Designing a minibinder for ATP synthase mitochondrial F1 complex assembly factor 1

The target, ATP synthase mitochondrial F1 complex assembly factor 1, has this sequence: MCLWSLGRYLPMFVLPVQVGTLGSYNMILQYVDTKSVLFTSVHSFKSHGMEKSPPYFILTFYGELLKQKNIVLVRGDIVNPKDVSKVNANKLMEHTVKFYSDINLYKWVDRFNNRPREFEFEDFKRKCKHVLEE

The starting binder, 69 residues long, has this one: MKKEEEEEETEKDEEKEDEDDEEIRKLLKKILKDPGEDTIFMFYFPKGFSSKQEKELRYIKKLFKELLQ

Co-folded model of the target and the binder:
Amino acid sequence: MCLWSLGRYLPMFVLPVQVGTLGSYNMILQYVDTKSVLFTSVHSFKSHGMEKSPPYFILTFYGELLKQKNIVLVRGDIVNPKDVSKVNANKLMEHTVKFYSDINLYKWVDRFNNRPREFEFEDFKRKCKHVLEE
Amino acid sequence: MKKEEEEEETEKDEEKEDEDDEEIRKLLKKILKDPGEDTIFMFYFPKGFSSKQEKELRYIKKLFKELLQ
């Protein structure tokens, strides 16, 4: 059993994306099945809802080699390269994997999904700075 | 430890390796279908990274290179 597969039970999260030294924006992610994650901006989500928000970036997890070789292949497809650079896409992919697979980080994902009133975004960013600013 | 495994099933290991290689290639062809300039890949090791994973990763990367030509 793989902690990253918990996306079925904790289907949503938020991750900041840095643009240069002065700006950032926030992405909402949602697992749409056991292996696929869609990313859209918080702005689009607030304007259209999740169902009408176009994906900006898509992750697909391939676990067929997990049991035999301890390898999960992760594919990322940038749908909107004007809004998501390759650098930011790699960070989104790495951070998604870390937060869903690390026993010390998944508590933030759990809080976001199951205790949202306890989730404070600025507190999250401050306490997870060492992960988010890699 | 690897000596005992090699002694036990040399003929079956060769046949089994060919089947595993074919299945891995089929999987990688599926994963690599229609990659564009805006497609990225990552390898993740849920149980940790060791010298065993380094060997497996090297093999998978070799197949990636062959299939992306």

The site centres on a target strand running from Ile71 to Ile78. A loop carrying Glu64, Leu65, Lys69 and Asn70 precedes it, and a helix carrying Lys86, Met93 and Val97 lies alongside. The binder pairs its own strand, residues 39 to 45, with the target's and brings a helix up on either side of that stretch of chain. Every structure and every effect on binding described here is computed rather than measured.

What does D38N do in the loop before the binder's strand? Computed binding stays about level, and the starting design remains the best so far. Asp38 forms a backbone hydrogen bond with target Ile78. The neutral Asn keeps it and also rests against target Ile78 and Pro81, with no evident benefit.

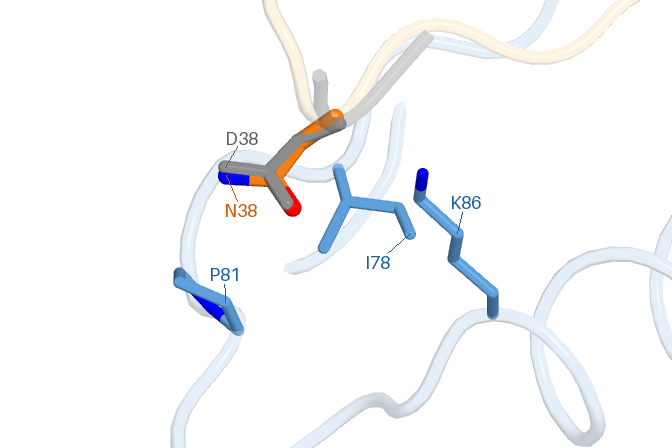
D38N beside target Ile78, Pro81 and Lys86, with the old side chain gray, the new one orange and the target's residues blue. Each close-up shows one of several predicted models, with close polar atoms joined by dashes; the description keeps to bonds found in a majority of the models.

How does P35H, earlier in that loop, fare? It is predicted to improve binding and is carried forward. Both Pro and His only graze target Arg75, so the contacts do not explain the gain. Removing proline's ring may let the loop settle more comfortably.

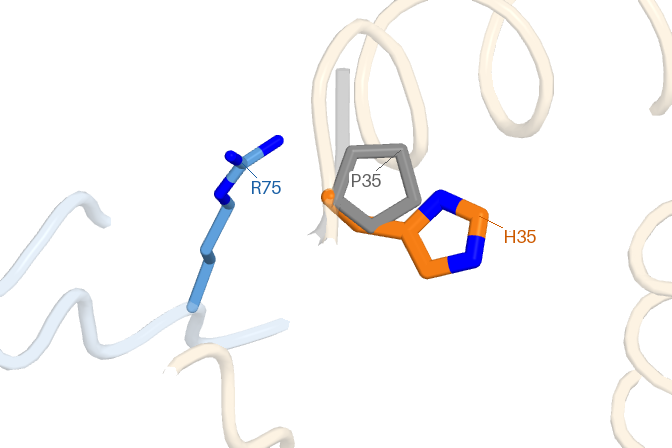
P35H near target Arg75.

What happens with I31L/D38N, which pairs a first-helix mutation with the loop Asn? The pair comes out ahead in the prediction, and both mutations join the best design so far. Like Ile, Leu31 lies against target Tyr62 and Leu73 and hydrogen-bonds through its backbone to Arg75. Asn38 adds contact with target Ile78. Elsewhere, binder Asp20 gains a salt bridge to target Lys69, while binder Ile24 and Leu27 reach target Leu65 and Tyr62, respectively. This suggests a better-seated helix, but I31L is not tested alone, so the credit belongs to the pair.

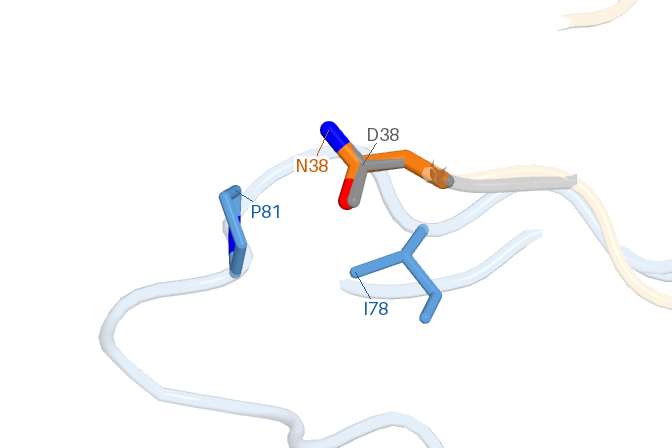
D38N with target Ile78 and Pro81.

What about E23M, in the same helix? The prediction hardly moves, and Glu stays. Glu23 has no steady partner, whereas Met reaches target Leu65. The two nonpolar side chains suit each other, but this contact seems to add little.

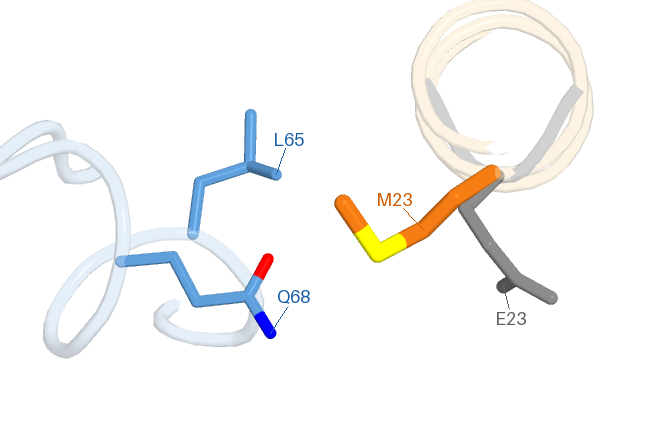
E23M near target Leu65 and Gln68.

What follows from L28F/P46Q, in the first helix and the loop after the strand? Computed binding goes down sharply, and both are discarded. Phe28 presses against target Leu73, which Leu only brushed. Pro46 touches target Leu66, Asn70 and Val72; Gln keeps Leu66 and forms a backbone hydrogen bond with Asn70. However, binder Lys47 and Gly48 lose their backbone hydrogen bonds to Asn70. Either larger side chain might displace its neighbours, and the trial cannot separate them.

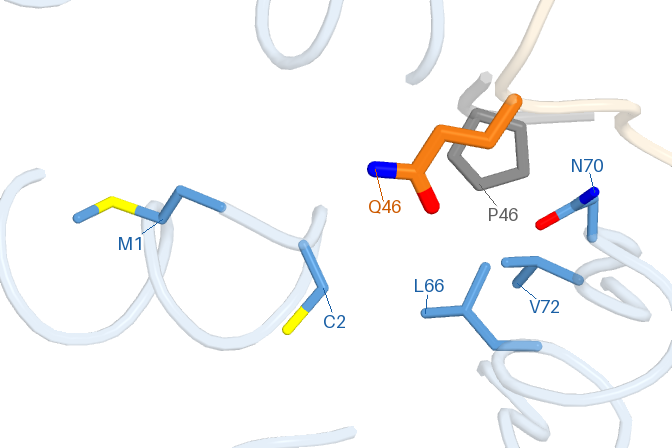
P46Q among target Met1, Cys2, Leu66, Asn70 and Val72.

Does K2N, at the start of the binder chain, make a difference? Predicted binding is essentially unchanged, and Lys is retained. Neither residue makes lasting contact with the target.

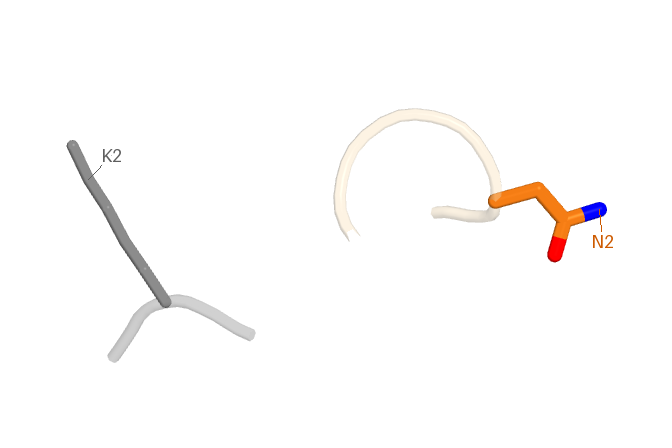
K2N, with the old binder laid onto the new pose and no target residue close enough to draw.

How does E56M behave in the second helix? It ties in silico with the best design so far and is not adopted. Glu56 lies along target Lys69 and forms a salt bridge with it. Met keeps the contact but has no charge to pair, so the bridge appears dispensable, though small shifts elsewhere could mask its loss.

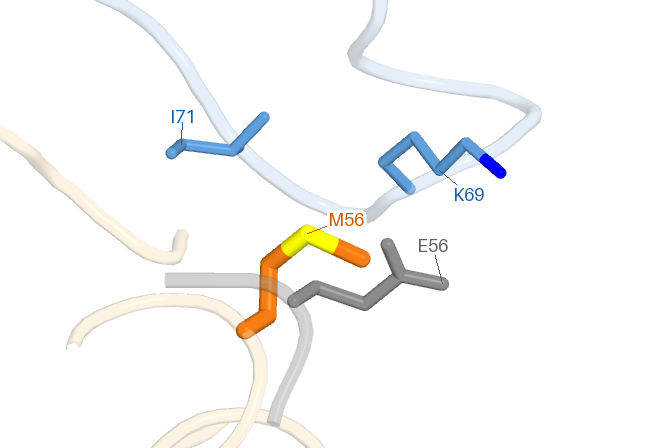
E56M beside target Lys69 and Ile71.

What is the effect of E37Q, in the loop before the strand? Computed binding holds steady, so Glu remains. Both residues hydrogen-bond to target Lys86 through the backbone, which probably explains why the side chain's charge matters so little.

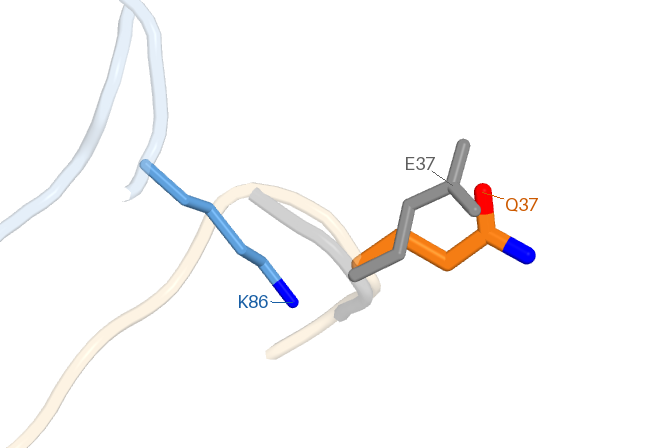
E37Q beside target Lys86.

Where does K16M/D20E, in the first helix, leave the design? It finishes about even in the prediction and is set aside. Position 16 has no steady target contact as Lys or Met, and Glu20 preserves Asp's salt bridge to target Lys69. Binder Ile24 loses touch with target Leu65 and Lys69 at no apparent cost.

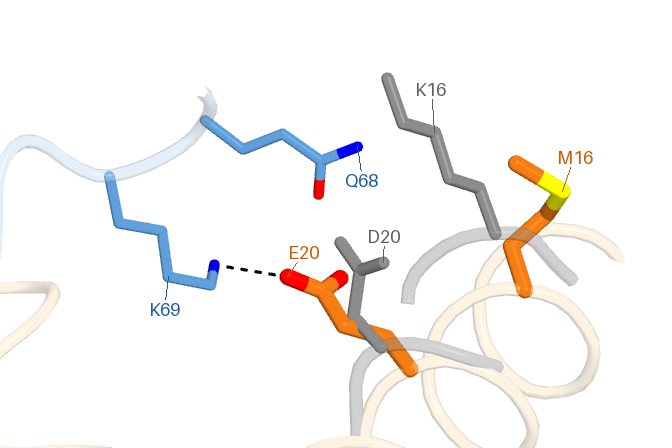
D20E and K16M, with target Gln68 and Lys69.

What does K47I do in the loop after the strand? It is predicted to bind worse, and Lys stays. Both residues touch target Asn70 and hydrogen-bond to it through the backbone. Binder Gln53 gains a hydrogen bond to the backbone of target Lys69, while binder Ile24 loses contact with that lysine. These shifts give no clear explanation, though a branched, nonpolar Ile may suit this loop and its polar partner poorly.

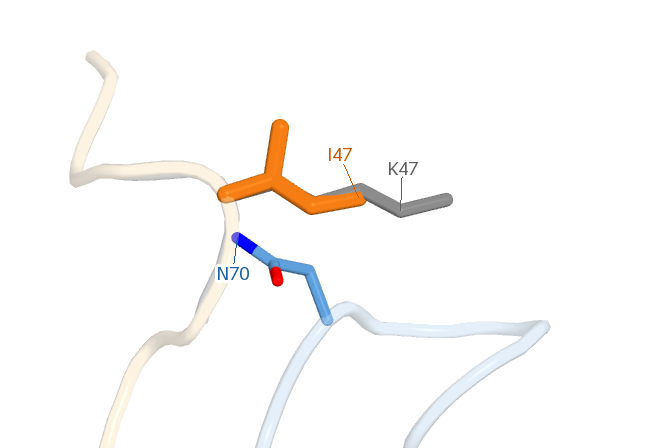
K47I against target Asn70.

And D20E/D34G, in the first helix and the loop that follows? Computed binding is much the same, and neither mutation is kept. Here Glu20 gives up the salt bridge to target Lys69 and only skims Gln68, while position 34 grazes target Arg75 as either Asp or Gly. Another bridge to Lys69 thus looks optional.

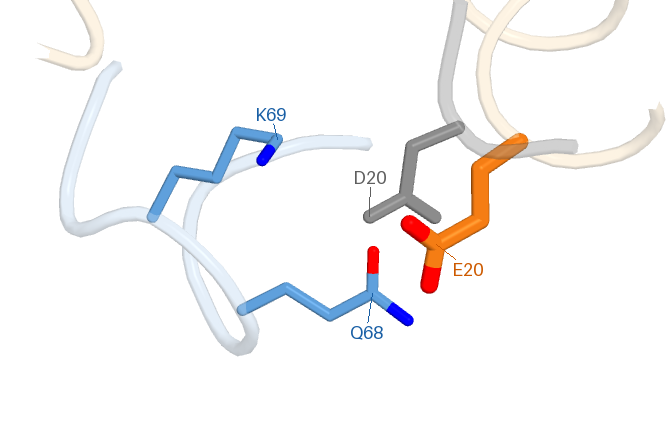
D20E near target Gln68 and Lys69.

How does the binder's strand take T39Y/M42F? The pair underperforms badly in silico and is dropped. Thr39 rests against target Arg75, but Tyr leaves it and only brushes Gly76, Asp77 and Lys86. Met42 spans target Val74, Met93, Glu94 and Val97; Phe keeps its backbone bond to Val74 but loses Glu94 and Val97. Binder Glu37 also loses its hydrogen bond to target Lys86. Rigid rings may fit less well than compact Thr and flexible Met, though either mutation could be responsible.

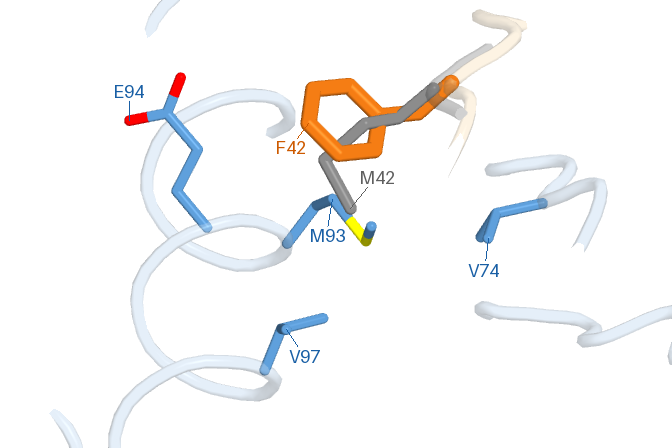
M42F with target Val74, Met93, Glu94 and Val97.

What comes of P46A, just past the strand? Computed binding goes up, and Ala46 becomes part of the best design so far. Proline's packing against target Leu66, Asn70 and Val72 gives way to hydrogen bonds from Ala's backbone to Asn70. Binder Tyr44 loses a hydrogen bond to target Ser101 but gains contact with Phe61 and Val74, and binder Phe45 meets target Asn70. Unlike proline, Ala has a backbone NH to donate, which plausibly extends the strand pairing. Gln46 also bonded to that backbone, so the bond alone is no guarantee; Gln's bulk or the accompanying Phe28 may have outweighed it.

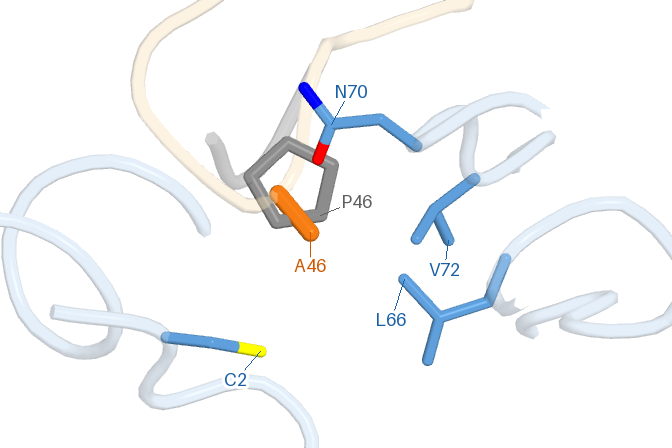
P46A among target Cys2, Leu66, Asn70 and Val72.

What is the result of L32V/F43A, in the first helix and the strand? The pair is predicted to impair binding severely and is not kept. Position 32 only grazes target Arg75 as Leu or Val. Phe43 sits against target Leu73, whereas Ala scarcely reaches Ile71, Val72 or Leu73. Binder Lys30 also loses target Tyr62 and its salt bridge to Glu64. A gap left by the ring is a likely cause, but L32V may contribute.

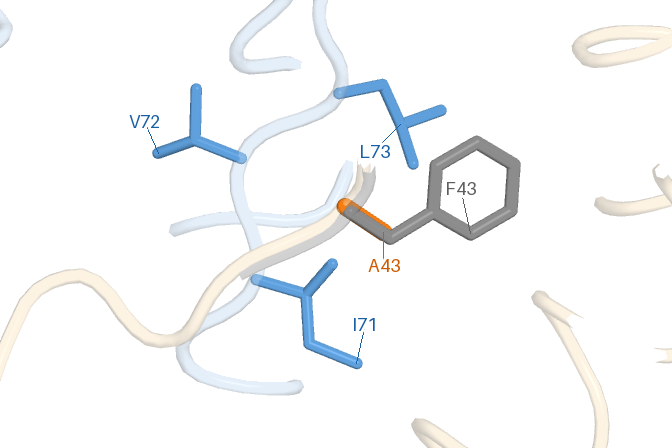
F43A opposite target Ile71, Val72 and Leu73.

How does K2N fare now that Ala46 is in place? It leaves computed binding about where it was and is not adopted. Position 2 still has no steady partner. Binder Lys30 comes close to the like-charged target Lys35, without a noticeable penalty.

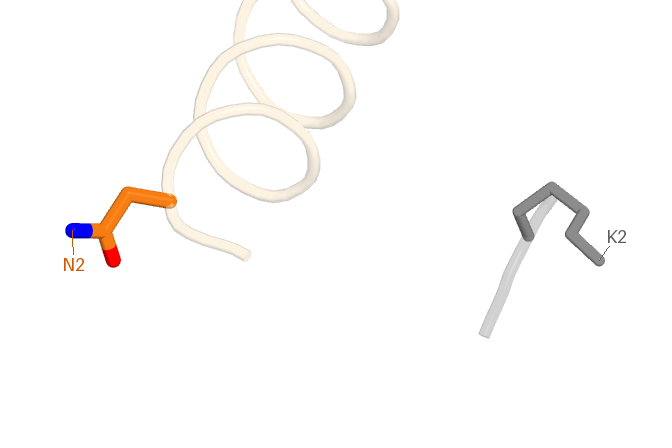
K2N in the Ala46 design, with the old binder laid onto the new pose and no target residue near enough to show.

What does F43L do on its own? It comes out far behind in the prediction, so Phe stays. Leu still touches target Leu73, but its neighbours shift: binder Met42 loses its packing with target Val74, and binder Tyr44 trades target Phe61 and Val74 for Ser101. Together with the Ala result, this suggests that Phe's broad ring holds the strand in place in a way these smaller nonpolar side chains cannot.

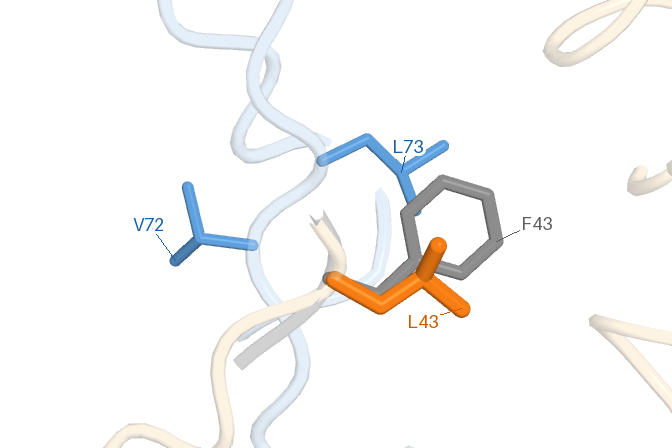
F43L beside target Val72 and Leu73.

And what does D20E do alone? Predicted binding shows no real change, and Asp is retained. In this design Asp20 only just reaches target Lys69, and the longer Glu forms a salt bridge with it. Making that bridge appears to matter as little as losing it did.

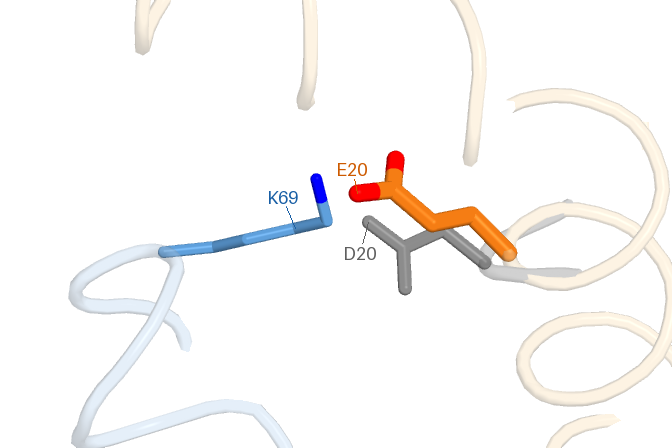
D20E with target Lys69.

The best design overall carries I31L/P35H/D38N/P46A. It is predicted to bind far better than the starting design, and its interface is modelled with confidence. Its sequence is: MKKEEEEEETEKDEEKEDEDDEEIRKLLKKLLKDHGENTIFMFYFAKGFSSKQEKELRYIKKLFKELLQ

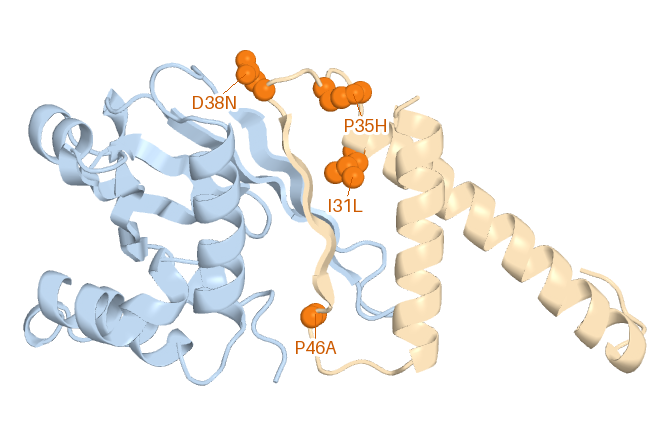
The final complex, with the target pale blue, the binder pale orange and the side chains that differ from the start as orange spheres.

For this target, the predictions favor a binder strand whose backbone pairs with the target's, with binder Asn38, Ile40, Met42, Tyr44 and Ala46 bonding to target Ile78, Gly76, Val74, Val72 and Asn70, respectively. Nonpolar side chains fill in around it. Binder Ile40, Met42 and Tyr44 cover a patch that includes target Phe57, Val74, Met93 and Val97, while binder Leu27, Leu31 and Phe43 gather around target Leu73. Position 43 gives the clearest preference, for aromatic Phe over Leu. In the loops, the predictions favor His over Pro at binder position 35, small Ala with its free backbone NH at 46, and Lys over Ile at 47, with the backbone there bonded to target Asn70.

The predictions argue against shrinking binder Phe43, and against the bulkier pairs L28F/P46Q and T39Y/M42F, although the blame within each pair is unresolved. Salt bridges to target Lys69, the charge at binder position 37 and added nonpolar contact at 23 make little computed difference, so backbone pairing and a close nonpolar fit along the strand deserve attention first.